Engineer: The target is [ribosomal protein bS18]-alanine N-acetyltransferase from Myxococcales.

Target sequence: MSEGVRRRATAADLAPITALDARCFGNPWSEEIYRQELERSLSRLMVLEADGRIVGLSCTWVVGDEAHLLRIATVPELRRRGLGRELLRAAIDDAIAAGCAIMLLEVAAANEPARALYEAFGFEELARRKGYYKRPPDDAVVMQRRLRARDMPA

Starting nanobody, numbered sequentially along the chain: EVQLVESGGGTVQPGGSLRLSCEVSGTDFSFYRMGWDRQAPGKQRELVATIYFGDVTRYADSVKGRFAISRDKDKNTVYLEMNNLKPEDTAVYYCDVIFTYGEGGPLEISWGQGTQVTVSS

Co-folded model of the target and the binder:
């Protein structure tokens, strides 16, 4: 399989991004939500393109010196090919390049595969939003990773 | 629609103290993170303090040990206690909140209109 090309999303990507999201999440984001992310200056919506198709996405906010990973997904048929790790590594590298000191994300407590991935990349639990999810009941785990020493790029 | 209203700004001498308040109103939202930013004339907006669930806090290096962020969950209010104020703390201070509507939804962010803090001798 050829390696994907990671690039910023454009308006032309909204339909395929929305279709990808709906395949990966039980509470999918709408095309309008993704359109808003394209318009927000704090938002970085990235796609991974392989063979002319969108095979992955990530959405990150930068707020002050904090990066927030809002969404990360890869096509189900390419799971276990390392695409999720590739996207996460790239999002971390982008946050470092933007000068962020910390990266944060939120994940369902029962989503053990995602939590294991984040832990492998140095994320650790910061807090829990108990009972945040209702169907089924579950906590949202807020995880963080330190990105750099505070004196860079001072 | 979430609305934020800051209060508590004013003019103080160096070494003085102020307490900023930010009331958050709206329906059917859940907080993810609350914070304070500031912007001095001619400077970029900078993050001053943040608070997450479980009362975990983070501060800019320039205010550590002098400022304290806290939250009153019953009133949907976030506070910034500012002690030992210095002229370089002069800025417009903005409350911000990151939140969701419902579970699993996208994050949203809102800022207040700002409250002026002036530290002058």
């Amino acid at each position: 399989m050829s390696e994907g090309v990671r690039r910023r999303a454009t308006a032309a990507d909204l339909a395929p991004i929305t279709a990808l999201d709906a395949r990966c999440f039980g509470n999918p984001w709408s095309e309008e939500i993704y359109r808003q992310e394209l318009e927000r200056s704090l938002s970085r919506l990235m796609v991974l393109e392989a063979d002319g198709r969108i095979v992955g996405l990530s959405c990150t906010w930068v707020v002050g010196d904090e990066a927030h990973l809002l969404r990360i997904a890869t096509v189900p048929e390419l799971r276990r090919r390392g695409l999720g790790r590739e996207l996460l590594r790239a999002a971390i590298d982008d946050a470092i390049a933007a000068g962020c000191a910390i990266m944060l994300l939120e994940v369902a407590a029962a989503n053990e595969p995602a939590r294991a991935l984040y832990e492998a990349f140095g994320f650790e639990e910061l807090a829990r939003r108990k009972g945040y999810y209702k169907r089924p009941p579950d906590d949202a785990v807020v995880m963080q990773r330190r990105l750099r020493a505070r004196d860079m790029p001072a | 629609e979430v609305q934020l209203v800051e209060s508590g700004g004013g003019t103080v001498q160096p070494g003085g103290s102020l307490r900023l308040s930010c009331e958050v109103s709206g329906t059917d939202f859940s907080f993810y993170r609350m914070g304070w930013d500031r912007q001095a004339p001619g400077k970029q907006r900078e993050l001053v303090a943040t608070i997450y669930f479980g009362d975990v806090t983070r501060y800019a290096d320039s205010v550590k040990g002098r400022f304290a962020i806290s939250r009153d969950k019953d009133k949907n209010t976030v506070y910034l206690e500012m002690n030992n104020l210095k002229p370089e703390d002069t800025a417009v201070y903005y409350c911000d909140v990151i939140f969701t509507y419902g579970e699993g939804g996208p994050l949203e962010i809102s800022w207040g209109q700002g409250t002026q803090v002036t530290v002058s001798s």

Analyst: The structures are computed rather than measured, so every effect on binding is a prediction too.

Engineer: What happens with F31P, R33K and I109L in the binder?

Analyst: This mutant is strongly disfavored by the calculation relative to the start. Binder R33 forms a salt bridge with target E66, whereas lysine hardly engages it despite carrying the same charge. Binder I109 rests against target W61 and V63, and leucine keeps only W61. Proline at binder 31 preserves the backbone hydrogen bond to target R129, so the other two changes are the likelier causes.

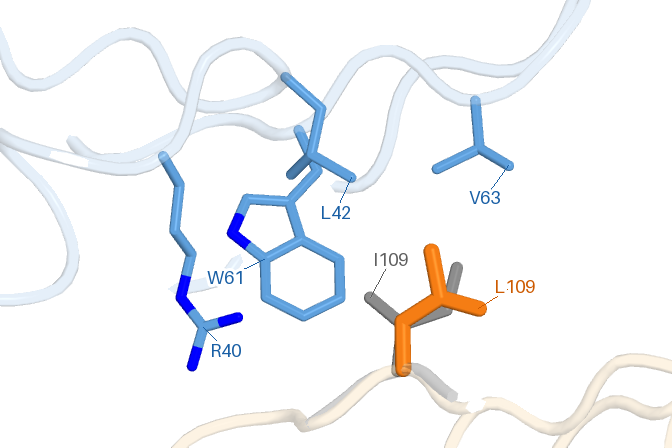
I109L near target R40, L42, W61 and V63, with the old side chain gray, the new one orange and target residues blue. Each close-up shows one of several predicted models, with close polar atoms joined by dashes; a bond that most other predictions lack is treated as absent in the text.

Engineer: From the start again, what about F31I, G102V, P106E and I109T?

Analyst: They are expected to hurt badly. The binder cannot be placed reliably, leaving only the old contacts to reason from. Binder P106 lies against target W29 and I33, and binder I109 against target W61 and V63. A charged glutamate and a smaller, polar threonine may suit those greasy surfaces poorly.

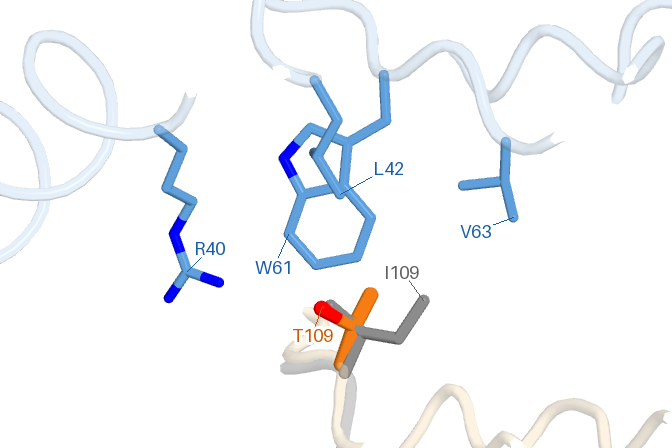
I109T, laid onto the earlier design's pose, beside target R40, L42, W61 and V63.

Engineer: How do R33K, Y59F, E103W and I109E fare?

Analyst: The calculation heavily disfavors them and gives no dependable binding arrangement. In the starting design, binder E103 touches target N27 and the loop from Y132 to K134, while binder Y59 only grazes target R150. Disturbing binder R33's salt bridge and putting a charge at hydrophobic position 109 are plausible costs, but neither is isolated.

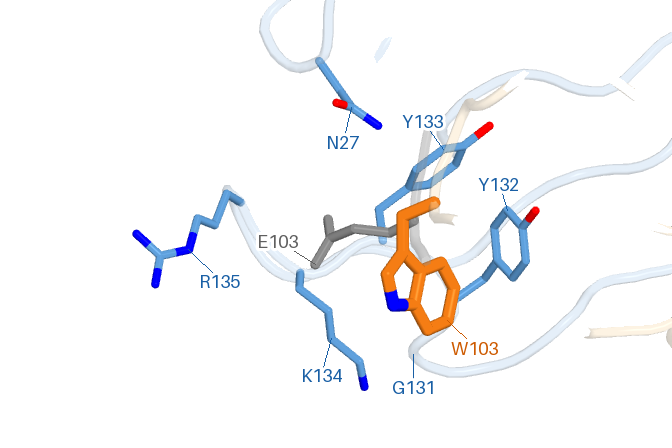
E103W with target N27 and the stretch from G131 to R135.

Engineer: Suppose the changes are Y32A, Y59F and E103P.

Analyst: The predicted effect is about neutral, and the starting design stays. Alanine gives up binder Y32's packing on target H68, E106 and V142, and binder 59 remains peripheral. Proline at binder 103 loses target K134 but keeps the backbone hydrogen bond to target N27 and the packing on Y132 and Y133. Elsewhere, some hydrogen bonds disappear while binder F31 and F53 gain packing, which may offset the losses.

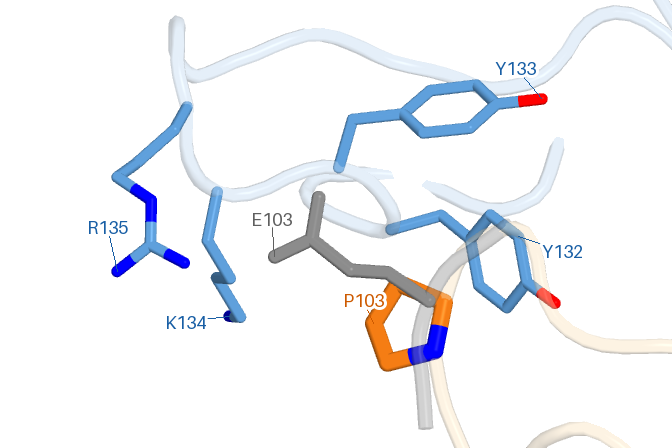
E103P beside target Y132, Y133, K134 and R135.

Engineer: And R58K with Y59F and P106L?

Analyst: That combination is expected to hurt a great deal, and no trustworthy complex emerges. Binder R58 originally forms salt bridges with target D65 and E66 and leans on I102. Lysine may be unable to span those acids as arginine's broad guanidinium group does. Losing binder P106 could also loosen the CDR3 loop where it meets target W29.

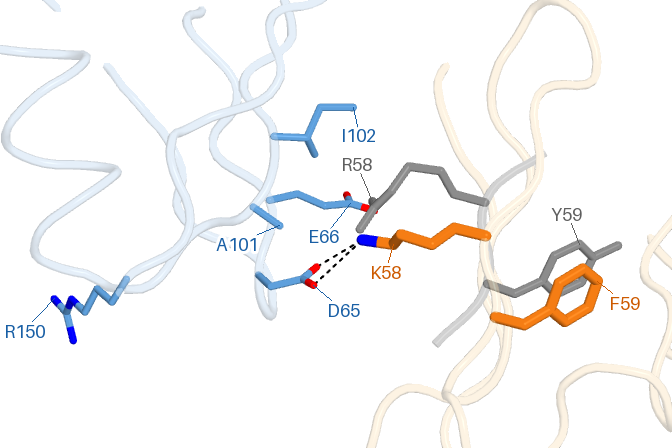
R58K and Y59F near target D65, E66, A101, I102 and R150.

Engineer: What comes of R33N, V56F, E103F and P106M?

Analyst: This mutant is sharply disfavored by the calculation. Its placement is too uncertain to describe new contacts. Neutral asparagine cannot reproduce binder R33's salt bridge to target E66, and methionine lacks the backbone restraint of binder P106. The phenylalanines add bulk where the binder met target L126 and the Y132 loop. Any of these could contribute.

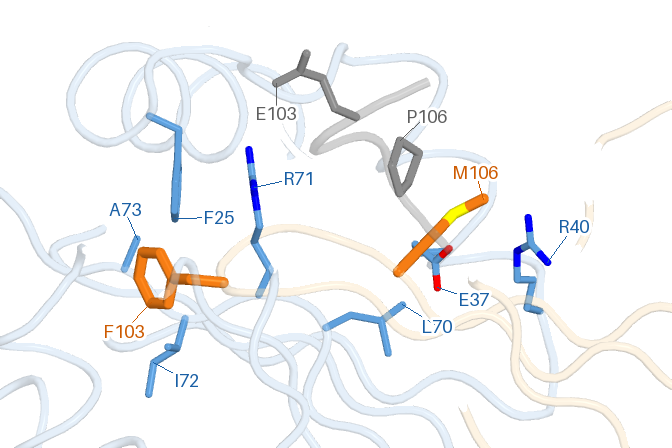
E103F and P106M, overlaid on the earlier design's pose, with target F25, E37, R40 and L70 to A73.

Engineer: What do Y32K and E108Y do?

Analyst: They are expected to help, and this becomes the best design so far. The contacts do not readily explain why. Lysine at binder 32 keeps target E106 but loses H68 and V142. Binder 108 gives up a salt bridge with target R40 for a faint touch on W61. Binder G104 gains a backbone hydrogen bond to target W29, but binder S30 and T100 lose hydrogen bonds.

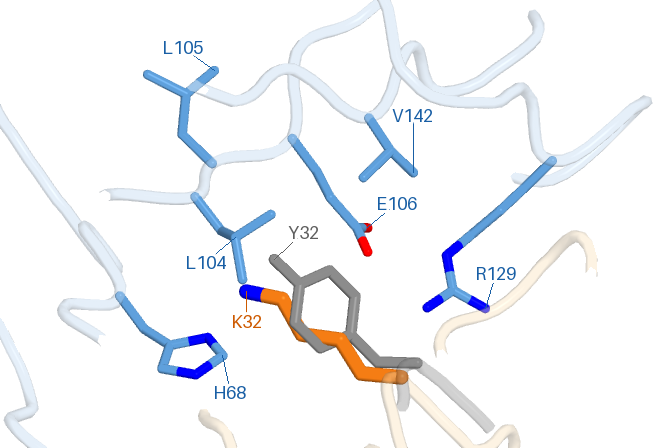
Y32K among target H68, L104, L105, E106, R129 and V142.

Engineer: Building on that mutant, how about K32Y, F53D, G102S and L107Y?

Analyst: The calculation favors this set, making it the best design so far, with E108Y retained and tyrosine restored at 32. Binder L107 packed on target W61 and L70. Tyrosine keeps both, reaches target W29 and hydrogen-bonds to target E106, so a ring with a polar tip seems well matched to this hydrophobic patch bordered by an acid.

Binder Y32 hydrogen-bonds to target H68 and packs more broadly than lysine did. Binder D53 keeps the contact with target R129 but not R128, and binder S102 preserves the backbone hydrogen bond to target Y132. The credit belongs to the changes as a group.

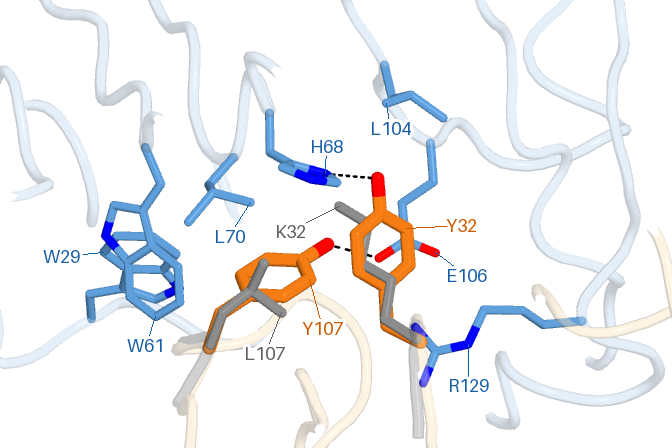
K32Y and L107Y with target W29, W61, H68, L70, L104, E106 and R129.

Engineer: From there, what is the effect of D53Q, G54W, V56N and Y107L?

Analyst: They are expected to hurt, so none is kept. Returning binder 107 to leucine removes its contact with target W29 and its hydrogen bond to E106. Asparagine at binder 56 largely loses valine's packing on target L126, and binder S30 loses contacts too. Binder Q53 hydrogen-bonds to target R129, and binder W54 covers target L126, A127 and V142, but these gains apparently fall short.

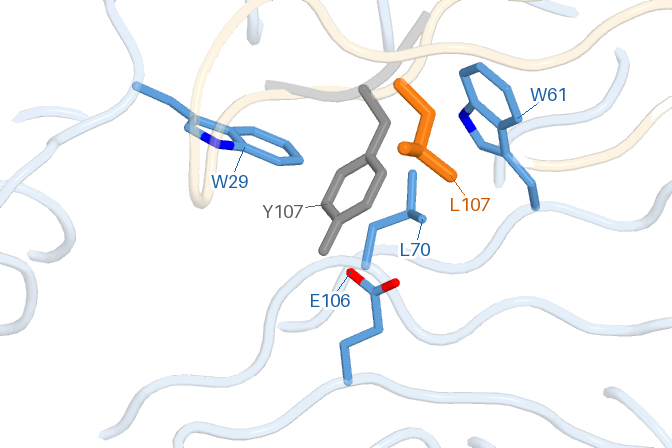
Y107L beside target W29, W61, L70 and E106.

Engineer: How does a mutant with D28G, Y52R and E103P compare?

Analyst: It is favored by the calculation and takes over as the best design so far. Binder P103 keeps target N27, Y132 and Y133 while dropping glutamate's hydrogen bonds to the backbone of target K134 and R135. Binder 28 has no persistent contact either way. Binder Y52 hydrogen-bonded to target E66 and packed on L104 and L126, whereas arginine only skims that surface.

Neighboring binder D53, however, gains a salt bridge with target R129. That may contribute, as might a stiffer CDR3, although E103P also appeared in the earlier neutral mutant.

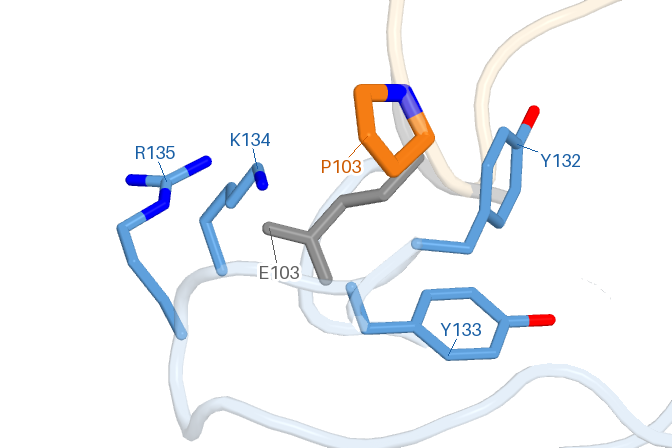
E103P next to target Y132, Y133, K134 and R135.

Engineer: With those carried forward, what about R33H, R52L, R58A and P103D?

Analyst: Together they are expected to hurt severely. Histidine at binder 33 touches target H68 but offers E66 a hydrogen bond in place of a salt bridge. Alanine at binder 58 loses target D65, E66 and I102 altogether. Binder L52 packs on target L126 and binder D103 reaches target K134, yet stripping positive charge from the acidic patch probably outweighs both.

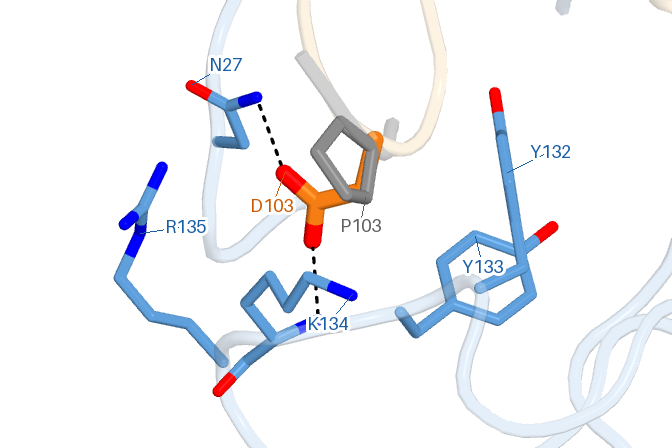
P103D with target N27, Y132, Y133, K134 and R135.

Engineer: What if the best design so far takes I98L and Y107P?

Analyst: The calculation disfavors the pair. Binder 98 packs on target H68 with either side chain. Proline at binder 107 still meets target W29, W61 and L70, but loses the packing and hydrogen bond with E106. This suggests that covering the hydrophobic patch is only part of tyrosine's contribution, though proline may also strain the loop.

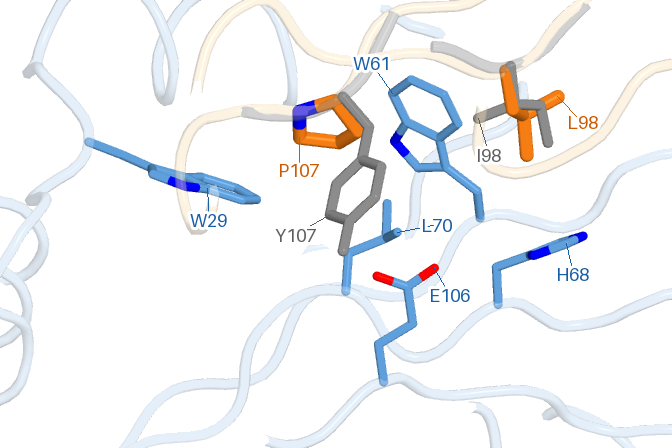
Y107P and I98L near target W29, W61, H68, L70 and E106.

Engineer: Where do R52W, D53T, Y107R and Y108G lead?

Analyst: This set is expected to hurt. Arginine at binder 107 forms a salt bridge with target E106 and keeps W61 and L70, but loses W29. Threonine at binder 53 still touches target R129, without the charge pairing. Binder W52 adds packing on target E66, H68, L104 and L126, while binder 108 stays marginal. The losses at 53 and 107, along with binder S102's lost hydrogen bond to target N27, may matter more than the gains.

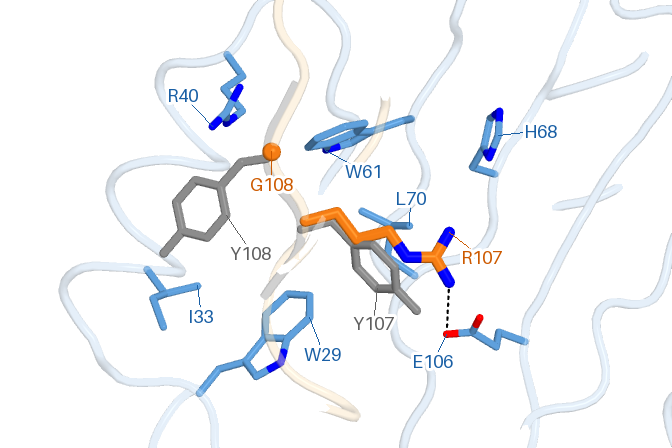
Y107R and Y108G among target W29, I33, R40, W61, H68, L70 and E106.

Engineer: And D53G, G105E and Y107S?

Analyst: They are disfavored by the calculation by a wide margin. Serine at binder 107 retains only target W61, and glycine at binder 53 gives up the salt bridge to target R129. Glutamate at binder 105 loses glycine's backbone hydrogen bond to target W29. Binder S102 and P103 also lose their hydrogen bonds to target N27, suggesting that the loop sits differently.

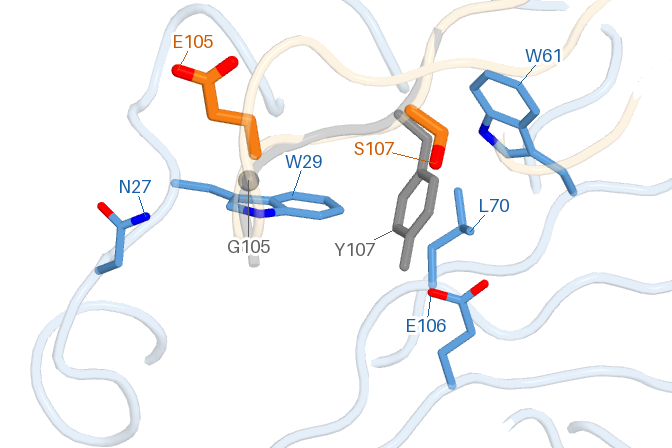
Y107S and G105E beside target N27, W29, W61, L70 and E106.

Engineer: What is predicted for R58Y with P103M?

Analyst: The pair is expected to hurt greatly. Tyrosine at binder 58 hydrogen-bonds to target D65 and keeps I102, but cannot replace arginine's salt bridges with D65 and E66. Methionine at binder 103 still lies against target Y132 and Y133, without the backbone hydrogen bond to N27. The lost charge is a likely cause, though the two changes cannot be separated.

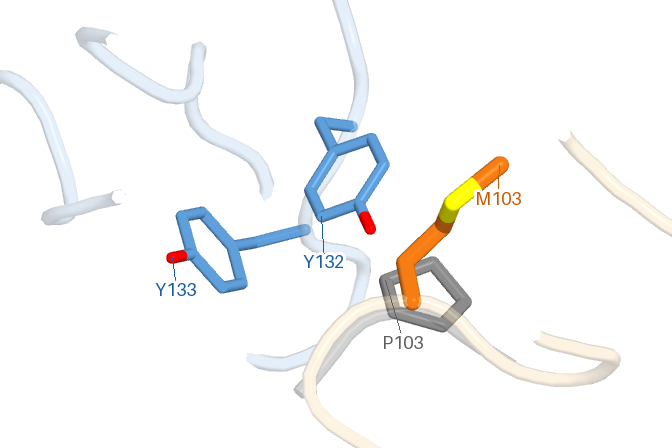
P103M against target Y132 and Y133.

Engineer: Which design comes out best overall?

Analyst: The one carrying D28G, Y52R, F53D, G102S, E103P, L107Y and E108Y, which the calculation strongly favors over the start. Its interface is predicted with confidence.

Final sequence: EVQLVESGGGTVQPGGSLRLSCEVSGTGFSFYRMGWDRQAPGKQRELVATIRDGDVTRYADSVKGRFAISRDKDKNTVYLEMNNLKPEDTAVYYCDVIFTYSPGGPYYISWGQGTQVTVSS

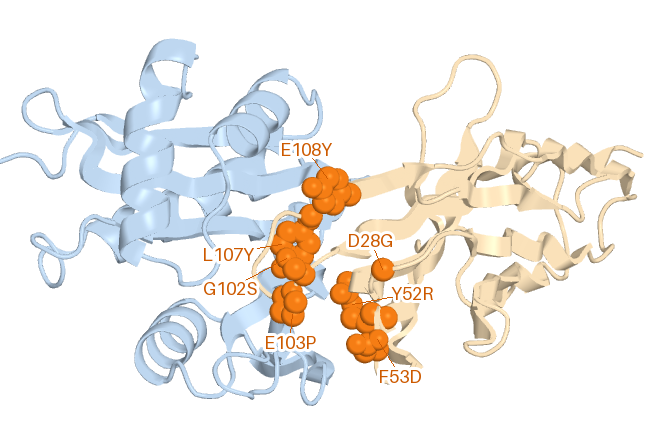
The whole final complex, with the target pale blue, the binder pale orange and side chains that differ from the start as orange spheres.

Engineer: What does this target want from a binder?

Analyst: The predictions favor arginines at binder 33 and 58, facing the target's acidic D65 and E66 patch, and an aspartate at binder 53 to pair with target R129. They favor tyrosine at binder 107, the only residue tried there that both covers target W29, W61 and L70 and hydrogen-bonds to E106. Hydrophobic packing comes from binder P106 against target W29 and I33, and from binder I109 against target W61 and V63. In the preferred CDR3 loop, binder S102 and P103 hold target N27, the proline rests on target Y132 and Y133, and binder G104 and G105 offer their backbones to target W29.

Binder 32 appears more tolerant, and the salt bridge from binder 108 seems dispensable. The predictions argue against replacing binder R33 or R58, even with lysine, exchanging binder P106 or Y107, or altering the shape or polarity of binder I109. Because every mutant combines changes, these preferences for single positions remain inferences.